# Reading an Antibody Interface on an Acyl Carrier Protein

Target, acyl carrier protein from Actinomycetes: MKVDEELVRILVDDLDLDEAAVRPEHSLEDAGLDSLSIVELSVSLSSQLGVEISEEDLVSAATVGDIDRMVAERRGNGPTRP

Starting binder, an antibody Fv with heavy chain (HC) and light chain (LC): VH: QVQLQQSGPELEKPGASVKISCKASGYTSKRSASNWVKQSHGKSLEWIGLIFPKTGYGSYNQKFRGKATLTVDKSSSTAYMDLLSLTSEDSAVYFCARMEGNSLSMDYWGSGTPVTVSS VL: DIELTQSPAIMSASPGEKVTMTCSASSSISEVHWYQQKSGTSPKRWIYDTSNLASGVPGRFSGSGSGNSYSLTISSVEAEDDATYYCQQFRNQTVTFGSGTKVEIK

Acyl carrier proteins ferry growing acyl chains between enzymes. Our site on this one has a nonpolar patch, L36, V39 and V43, set among serines and many acids: D13, D14, D16, D34, E40, E52, E55 and E56. HC F52 lies on the patch, HC K54 pairs with D16, and the LC CDR3 loop runs beside E55 and E56.

Residues marked HC or LC belong to the binder; the others belong to the target. Numbers simply count along each chain. Every structure and effect here is a model's prediction, plausible but not tested in the laboratory.

The reference is the best design so far, and each mutant is compared with it.

## HC T55L with HC G101D

Problem: In CDR-H2, HC T55 touches D14 and hydrogen-bonds to E40. In CDR-H3, HC G101 shares a backbone-to-backbone hydrogen bond with L36. True or false: compared with the reference, making both mutations is predicted to change binding very little.

Solution: True, so the reference stays as it is. In the model, HC L55 touches D14 and E40 without the hydrogen bond, and HC D101 rests against L36. HC R31 also loses its hydrogen bond to the backbone of L15. New contacts may offset lost polar ones, but the pair cannot be separated.

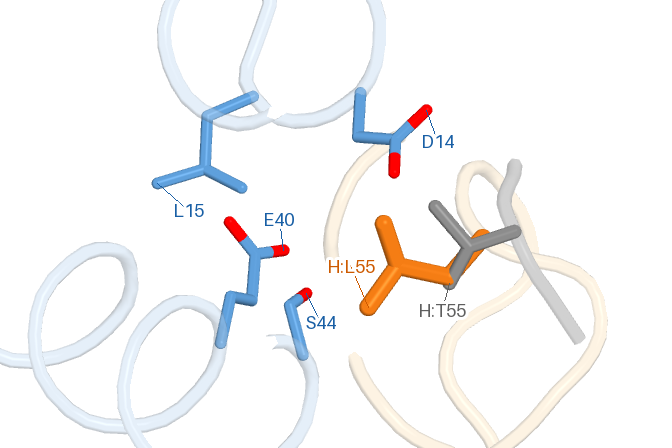
Close-up of HC T55L with target residues D14, L15, E40 and S44; the old side chain is gray, the new one orange and the target blue. The close-ups each come from a single predicted structure, whose polar contacts are dashed; the text goes by what most predictions agree on, which may be fewer bonds.

## LC F90L

Problem: LC F90, in CDR-L3, lays its aromatic ring against V39. Classify the predicted effect of LC F90L on binding as increased, decreased or unchanged.

Solution: Increased, and LC L90 joins the reference. Leucine keeps the contact with V39, while HC M99 gains one with L36. Perhaps a smaller nonpolar side chain suits this spot better, though the contacts only partly explain the gain.

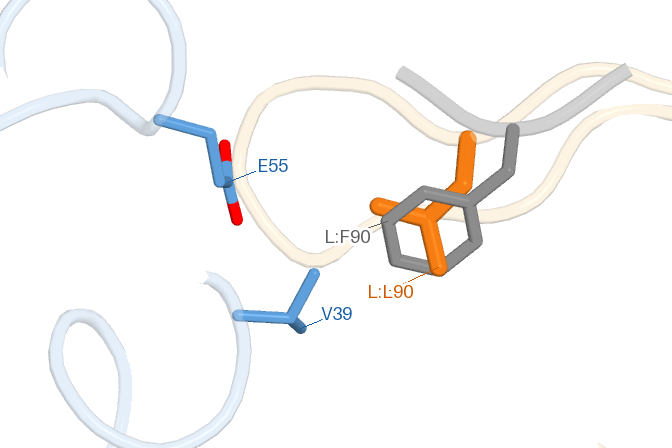
Close-up of LC F90L with target residues V39 and E55.

## HC A33F

Problem: HC A33, in CDR-H1, is a small residue that only grazes L36. Does HC A33F give this binder better predicted affinity than the reference has?

Solution: No, far poorer predicted affinity; alanine stays. HC F33 does make a fuller contact with L36, but HC M99 loses its own. A likely reading is that the large ring takes space the neighboring side chains need.

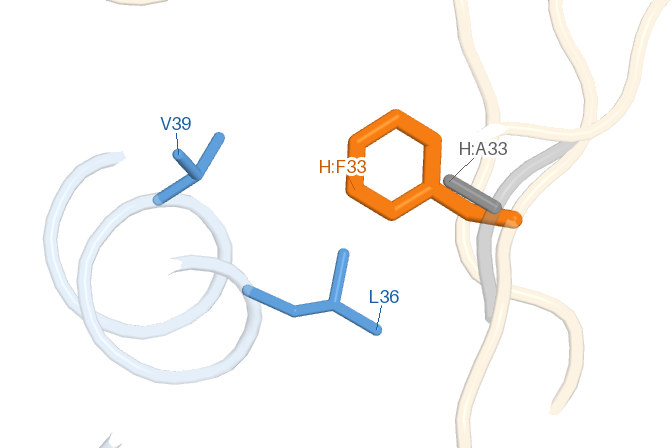
Close-up of HC A33F with target residues L36 and V39.

## LC R91P

Problem: LC R91, in CDR-L3, forms a salt bridge with E56. True or false: LC R91P is predicted to leave binding nearly unchanged from the reference.

Solution: False; predicted binding deteriorates, and the reference keeps arginine. LC P91 has no lasting contact with the target, although LC Q93 now touches E55. The mutation removes a charge and also stiffens the backbone, and this mutant alone cannot tell us which matters.

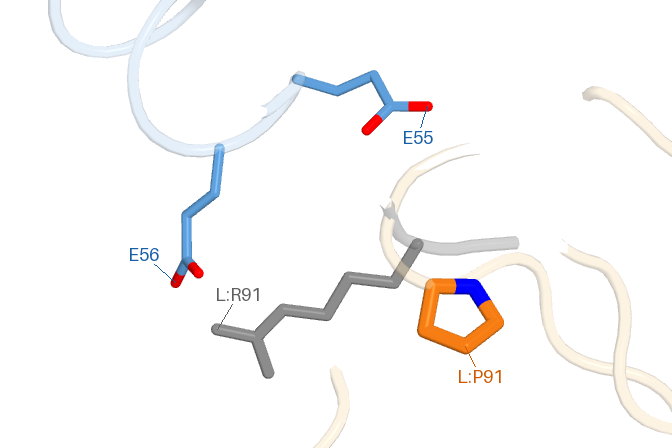
Close-up of LC R91P with target residues E55 and E56.

## HC Y57F

Problem: HC Y57, in CDR-H2, sets its ring against S47 and Q48. Classify the predicted effect of removing its hydroxyl, HC Y57F, as increased, decreased or unchanged binding.

Solution: Unchanged, and the reference keeps tyrosine. HC F57 touches the same two residues. The hydroxyl makes no recorded hydrogen bond to the target, so losing it probably costs little.

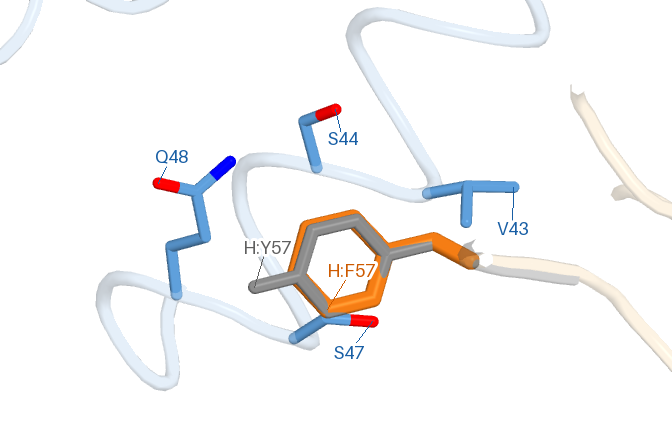
Close-up of HC Y57F with target residues V43, S44, S47 and Q48.

## HC Y57D

Problem: Take the same tyrosine, touching S47 and Q48, and replace the whole ring with a short acid. Does HC Y57D give better predicted affinity than the reference has?

Solution: No, about equal predicted affinity, so tyrosine stays. HC D57 hydrogen-bonds to S44 and Q48 and still touches S47. Elsewhere HC K54 gains a contact with D14, while HC R31 loses those with L36 and S37. The new hydrogen bonds plausibly make up for the missing ring.

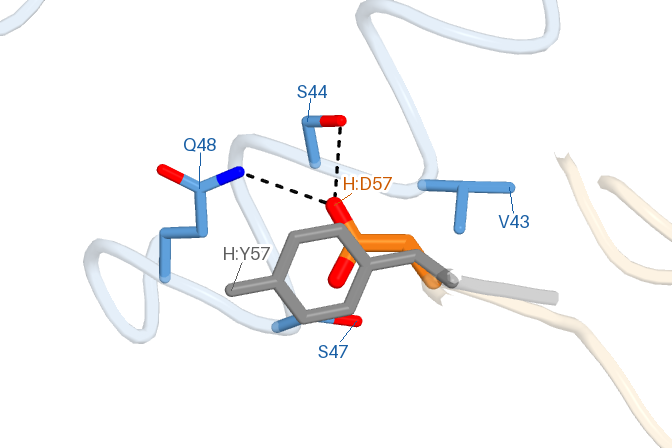
Close-up of HC Y57D with target residues V43, S44, S47 and Q48.

## LC N92R

Problem: LC N92, in CDR-L3, hydrogen-bonds to E55 through its backbone. True or false: placing a positive charge here, LC N92R, is predicted to change binding very little compared with the reference.

Solution: True; asparagine stays. LC R92 keeps the same backbone hydrogen bond, and no new salt bridge appears. A charge near acids probably helps only if it actually reaches one.

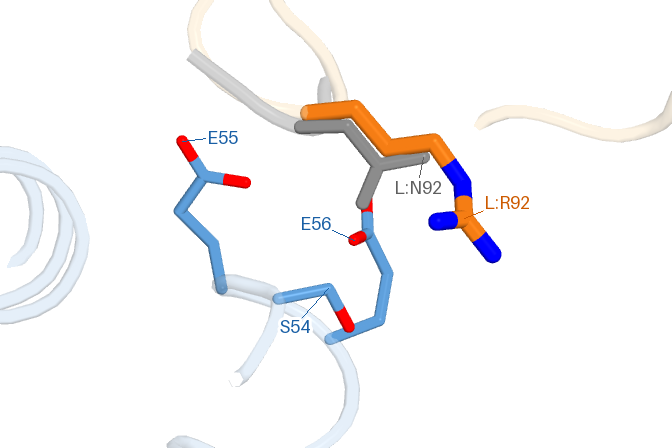
Close-up of LC N92R with target residues S54, E55 and E56.

## LC L90P

Problem: The reference now has LC L90 against V39. Classify the predicted effect of LC L90P on binding as increased, decreased or unchanged.

Solution: Decreased, so leucine stays. LC P90 leaves V39 and just brushes E55, and LC Q93 loses its contact with V43. HC N102 does gain a backbone hydrogen bond to S35, evidently not enough to compensate. Proline's rigid backbone may disturb the loop.

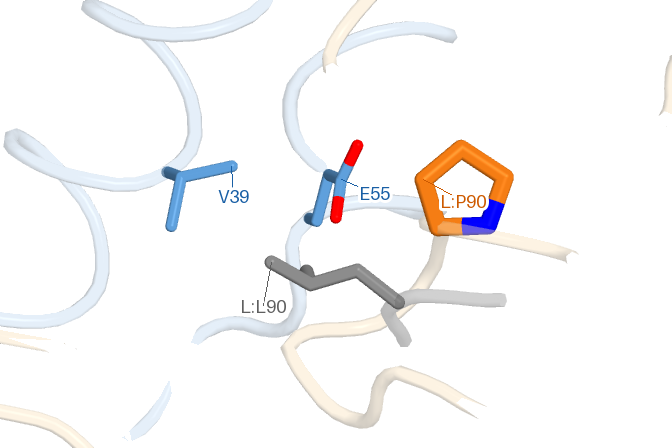
Close-up of LC L90P with target residues V39 and E55.

## HC G101L

Problem: In the reference, HC G101 lies in CDR-H3 with only slight contact to D34, S35 and L36. Does HC G101L give better predicted affinity than the reference has?

Solution: No, poorer predicted affinity; glycine stays. HC L101 gains firm contacts with D34 and L36, yet HC R31 loses its contact with L36. One likely problem is a nonpolar side chain set against the charge of D34.

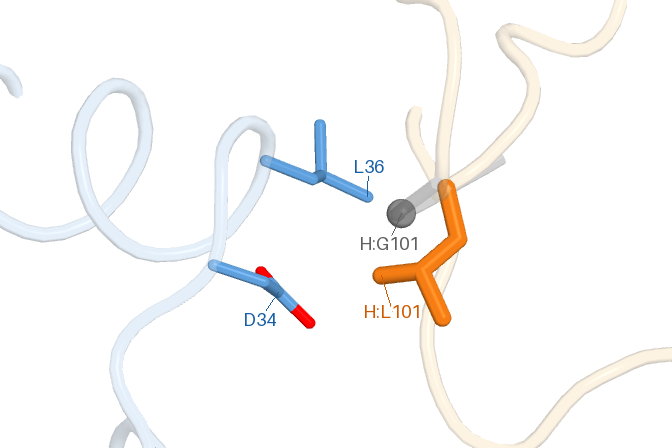
Close-up of HC G101L with target residues D34 and L36.

## HC F52Y

Problem: HC F52, in CDR-H2, touches L36, V39, E40 and V43. True or false: adding one hydroxyl, HC F52Y, is predicted to leave binding much as it is in the reference.

Solution: False; predicted binding deteriorates greatly, and phenylalanine stays. HC Y52 keeps L36 and E40 but loses V39 and V43, and HC M99 loses L36. HC Y57 picks up V43, LC Q93 picks up V39, and HC N102 gains a backbone hydrogen bond to S35, without rescuing the mutant. A polar group probably sits badly on this nonpolar patch.

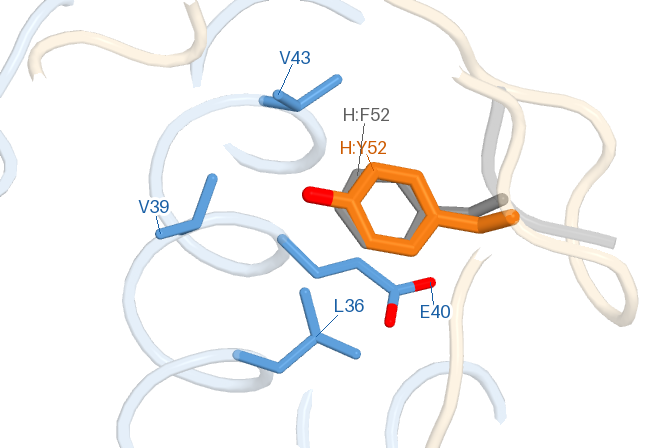
Close-up of HC F52Y with target residues L36, V39, E40 and V43.

## HC F52W

Problem: Now enlarge the same ring, which touches L36, V39, E40 and V43. Classify the predicted effect of HC F52W on binding as increased, decreased or unchanged.

Solution: Decreased; phenylalanine stays again. HC W52 holds L36, V39 and E40 but loses V43. Tryptophan is bulkier, and probably fits this space less well.

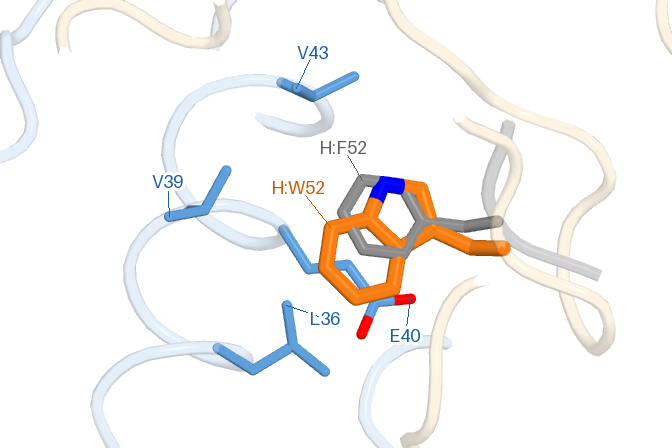
Close-up of HC F52W with target residues L36, V39, E40 and V43.

## HC S32Y

Problem: HC S32, in CDR-H1, makes only a slight contact with L36. Does HC S32Y give better predicted affinity than the reference has?

Solution: No, about equal predicted affinity, so serine stays. HC Y32 also touches L36 only slightly. The larger side chain finds little new to hold, which fits the flat result.

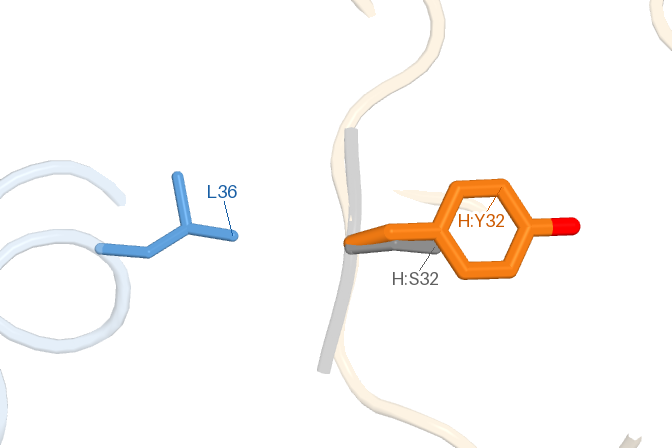
Close-up of HC S32Y with target residue L36.

## LC Q93K

Problem: LC Q93, in CDR-L3, hydrogen-bonds to S42, both side chain and backbone, and touches S42 and V43. Its own backbone hydrogen-bonds to E55. True or false: LC Q93K is predicted to change binding very little compared with the reference.

Solution: False; predicted binding improves, and LC K93 joins the reference. Lysine gives up the hydrogen bond to the backbone of S42, keeps the other contacts, and adds a salt bridge with E52. That pairing of opposite charges is the likely source of the gain.

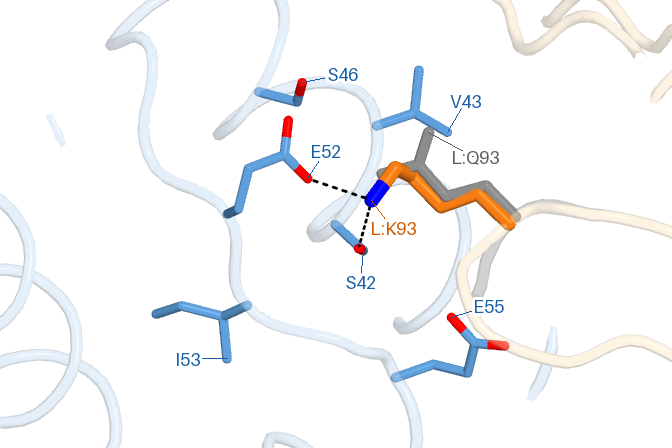
Close-up of LC Q93K with target residues S42, V43, S46, E52, I53 and E55.

## HC S59N with LC R91V

Problem: HC S59, in CDR-H2, grazes V43, while LC R91 now touches E56 without a recorded salt bridge. Classify the predicted effect of making both mutations as increased, decreased or unchanged binding.

Solution: Unchanged, so neither mutation is kept. HC N59 still grazes V43, LC V91 only lightly meets E55 and E56, and LC L90 loses V39. Since arginine's contact here is modest, losing it may cost little, but the two mutations are not tested apart.

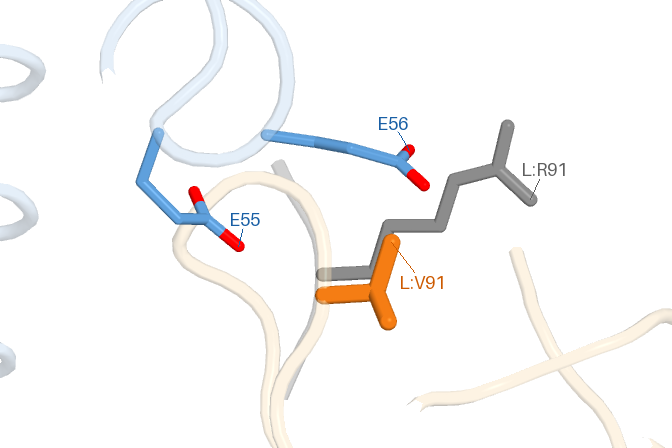
Close-up of LC R91V with target residues E55 and E56.

## HC L104D

Problem: HC L104, in CDR-H3, touches S35, L36 and V39. Does HC L104D give better predicted affinity than the reference has?

Solution: No, poorer predicted affinity; leucine stays. HC D104 keeps only a faint contact with S35. A charged side chain is a poor substitute beside L36 and V39, which probably explains the loss.

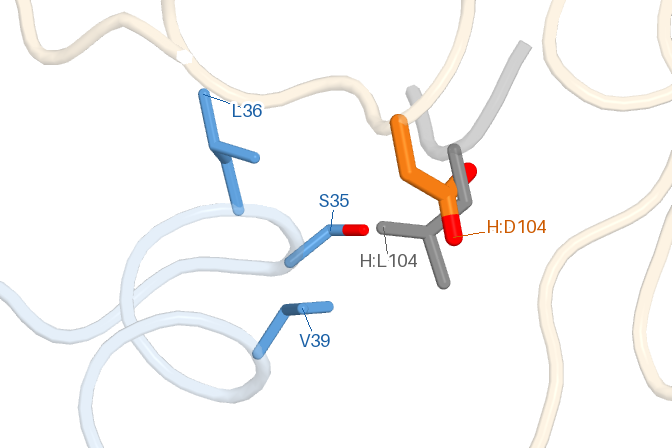
Close-up of HC L104D with target residues S35, L36 and V39.

## HC S32Y with HC G101K

Problem: HC S32 grazes L36, and HC G101 lies lightly against D34 and L36. True or false: making both mutations is predicted to change binding very little compared with the reference.

Solution: False; predicted binding improves, and both mutations join the reference. HC Y32 still only grazes L36. HC K101 touches L36 and shares a backbone-to-backbone hydrogen bond with it. LC N92 gains S54, while LC L90 loses V39. HC S32Y alone was neutral in an earlier reference, so lysine is the likelier contributor, though not a proven one.

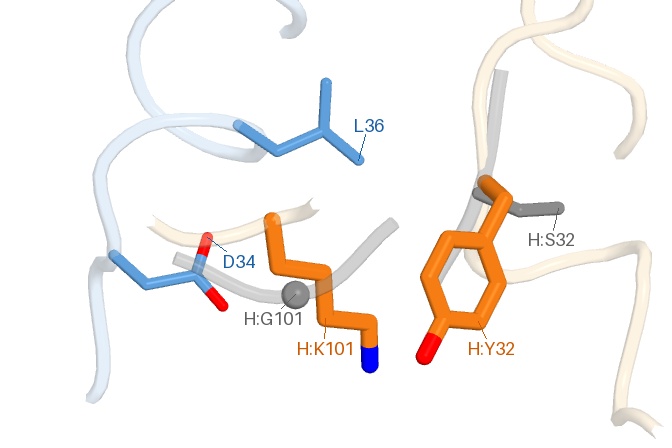
Close-up of HC G101K and HC S32Y with target residues D34 and L36.

## LC R91S

Problem: LC R91 touches E56. Classify the predicted effect of LC R91S on binding as increased, decreased or unchanged.

Solution: Unchanged; arginine stays. LC S91 hydrogen-bonds to E56, a small polar contact that plausibly replaces the one arginine loses.

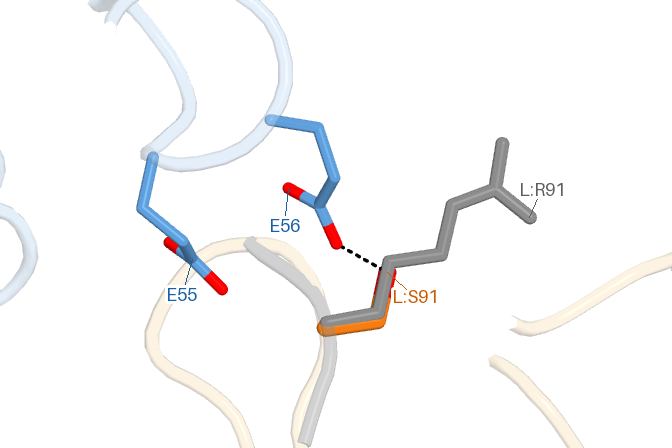
Close-up of LC R91S with target residues E55 and E56.

## The final design

The last reference is the overall best, with four mutations: LC F90L, LC Q93K, HC S32Y and HC G101K. It is predicted to bind far better than the starting design.

Final binder, HC then LC: VH: QVQLQQSGPELEKPGASVKISCKASGYTSKRYASNWVKQSHGKSLEWIGLIFPKTGYGSYNQKFRGKATLTVDKSSSTAYMDLLSLTSEDSAVYFCARMEKNSLSMDYWGSGTPVTVSS VL: DIELTQSPAIMSASPGEKVTMTCSASSSISEVHWYQQKSGTSPKRWIYDTSNLASGVPGRFSGSGSGNSYSLTISSVEAEDDATYYCQQLRNKTVTFGSGTKVEIK

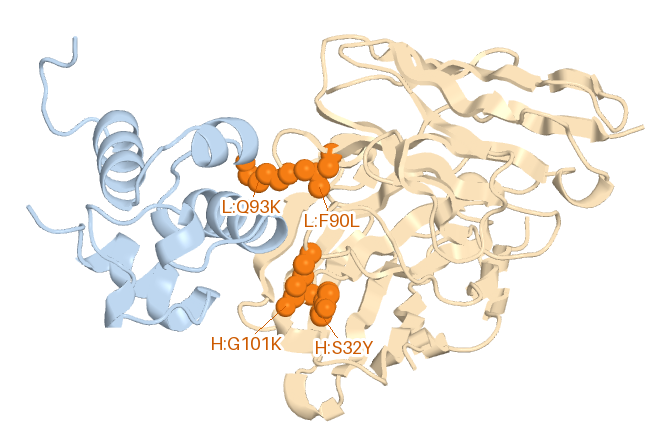
The whole final complex, with the target pale blue, the binder pale orange, and the side chains that differ from the start shown as orange spheres.

## What this target wants from a binder

What do the predictions favor? First, a nonpolar center. At HC 52, facing L36, V39 and V43, they favor phenylalanine over both tyrosine and tryptophan. At HC 104 they favor leucine over aspartate. HC 33 should stay small, since phenylalanine there is costly.

Second, positive charge that reaches an acid. LC K93 pairs with E52, the clearest case. HC K54 pairs with D16 throughout, though no mutant tests it. LC N92R shows that charge without a new contact gains nothing. At HC 101, lysine appears in a successful pair, while leucine is unfavorable.

Third, a well-shaped LC CDR3. Leucine is preferred to phenylalanine at LC 90, and proline is best avoided at LC 90 and LC 91. LC 91 otherwise looks tolerant: serine is neutral, and so is valine when paired with HC S59N. HC 57 is tolerant too, accepting phenylalanine or aspartate, so it offers room to change other properties of the binder.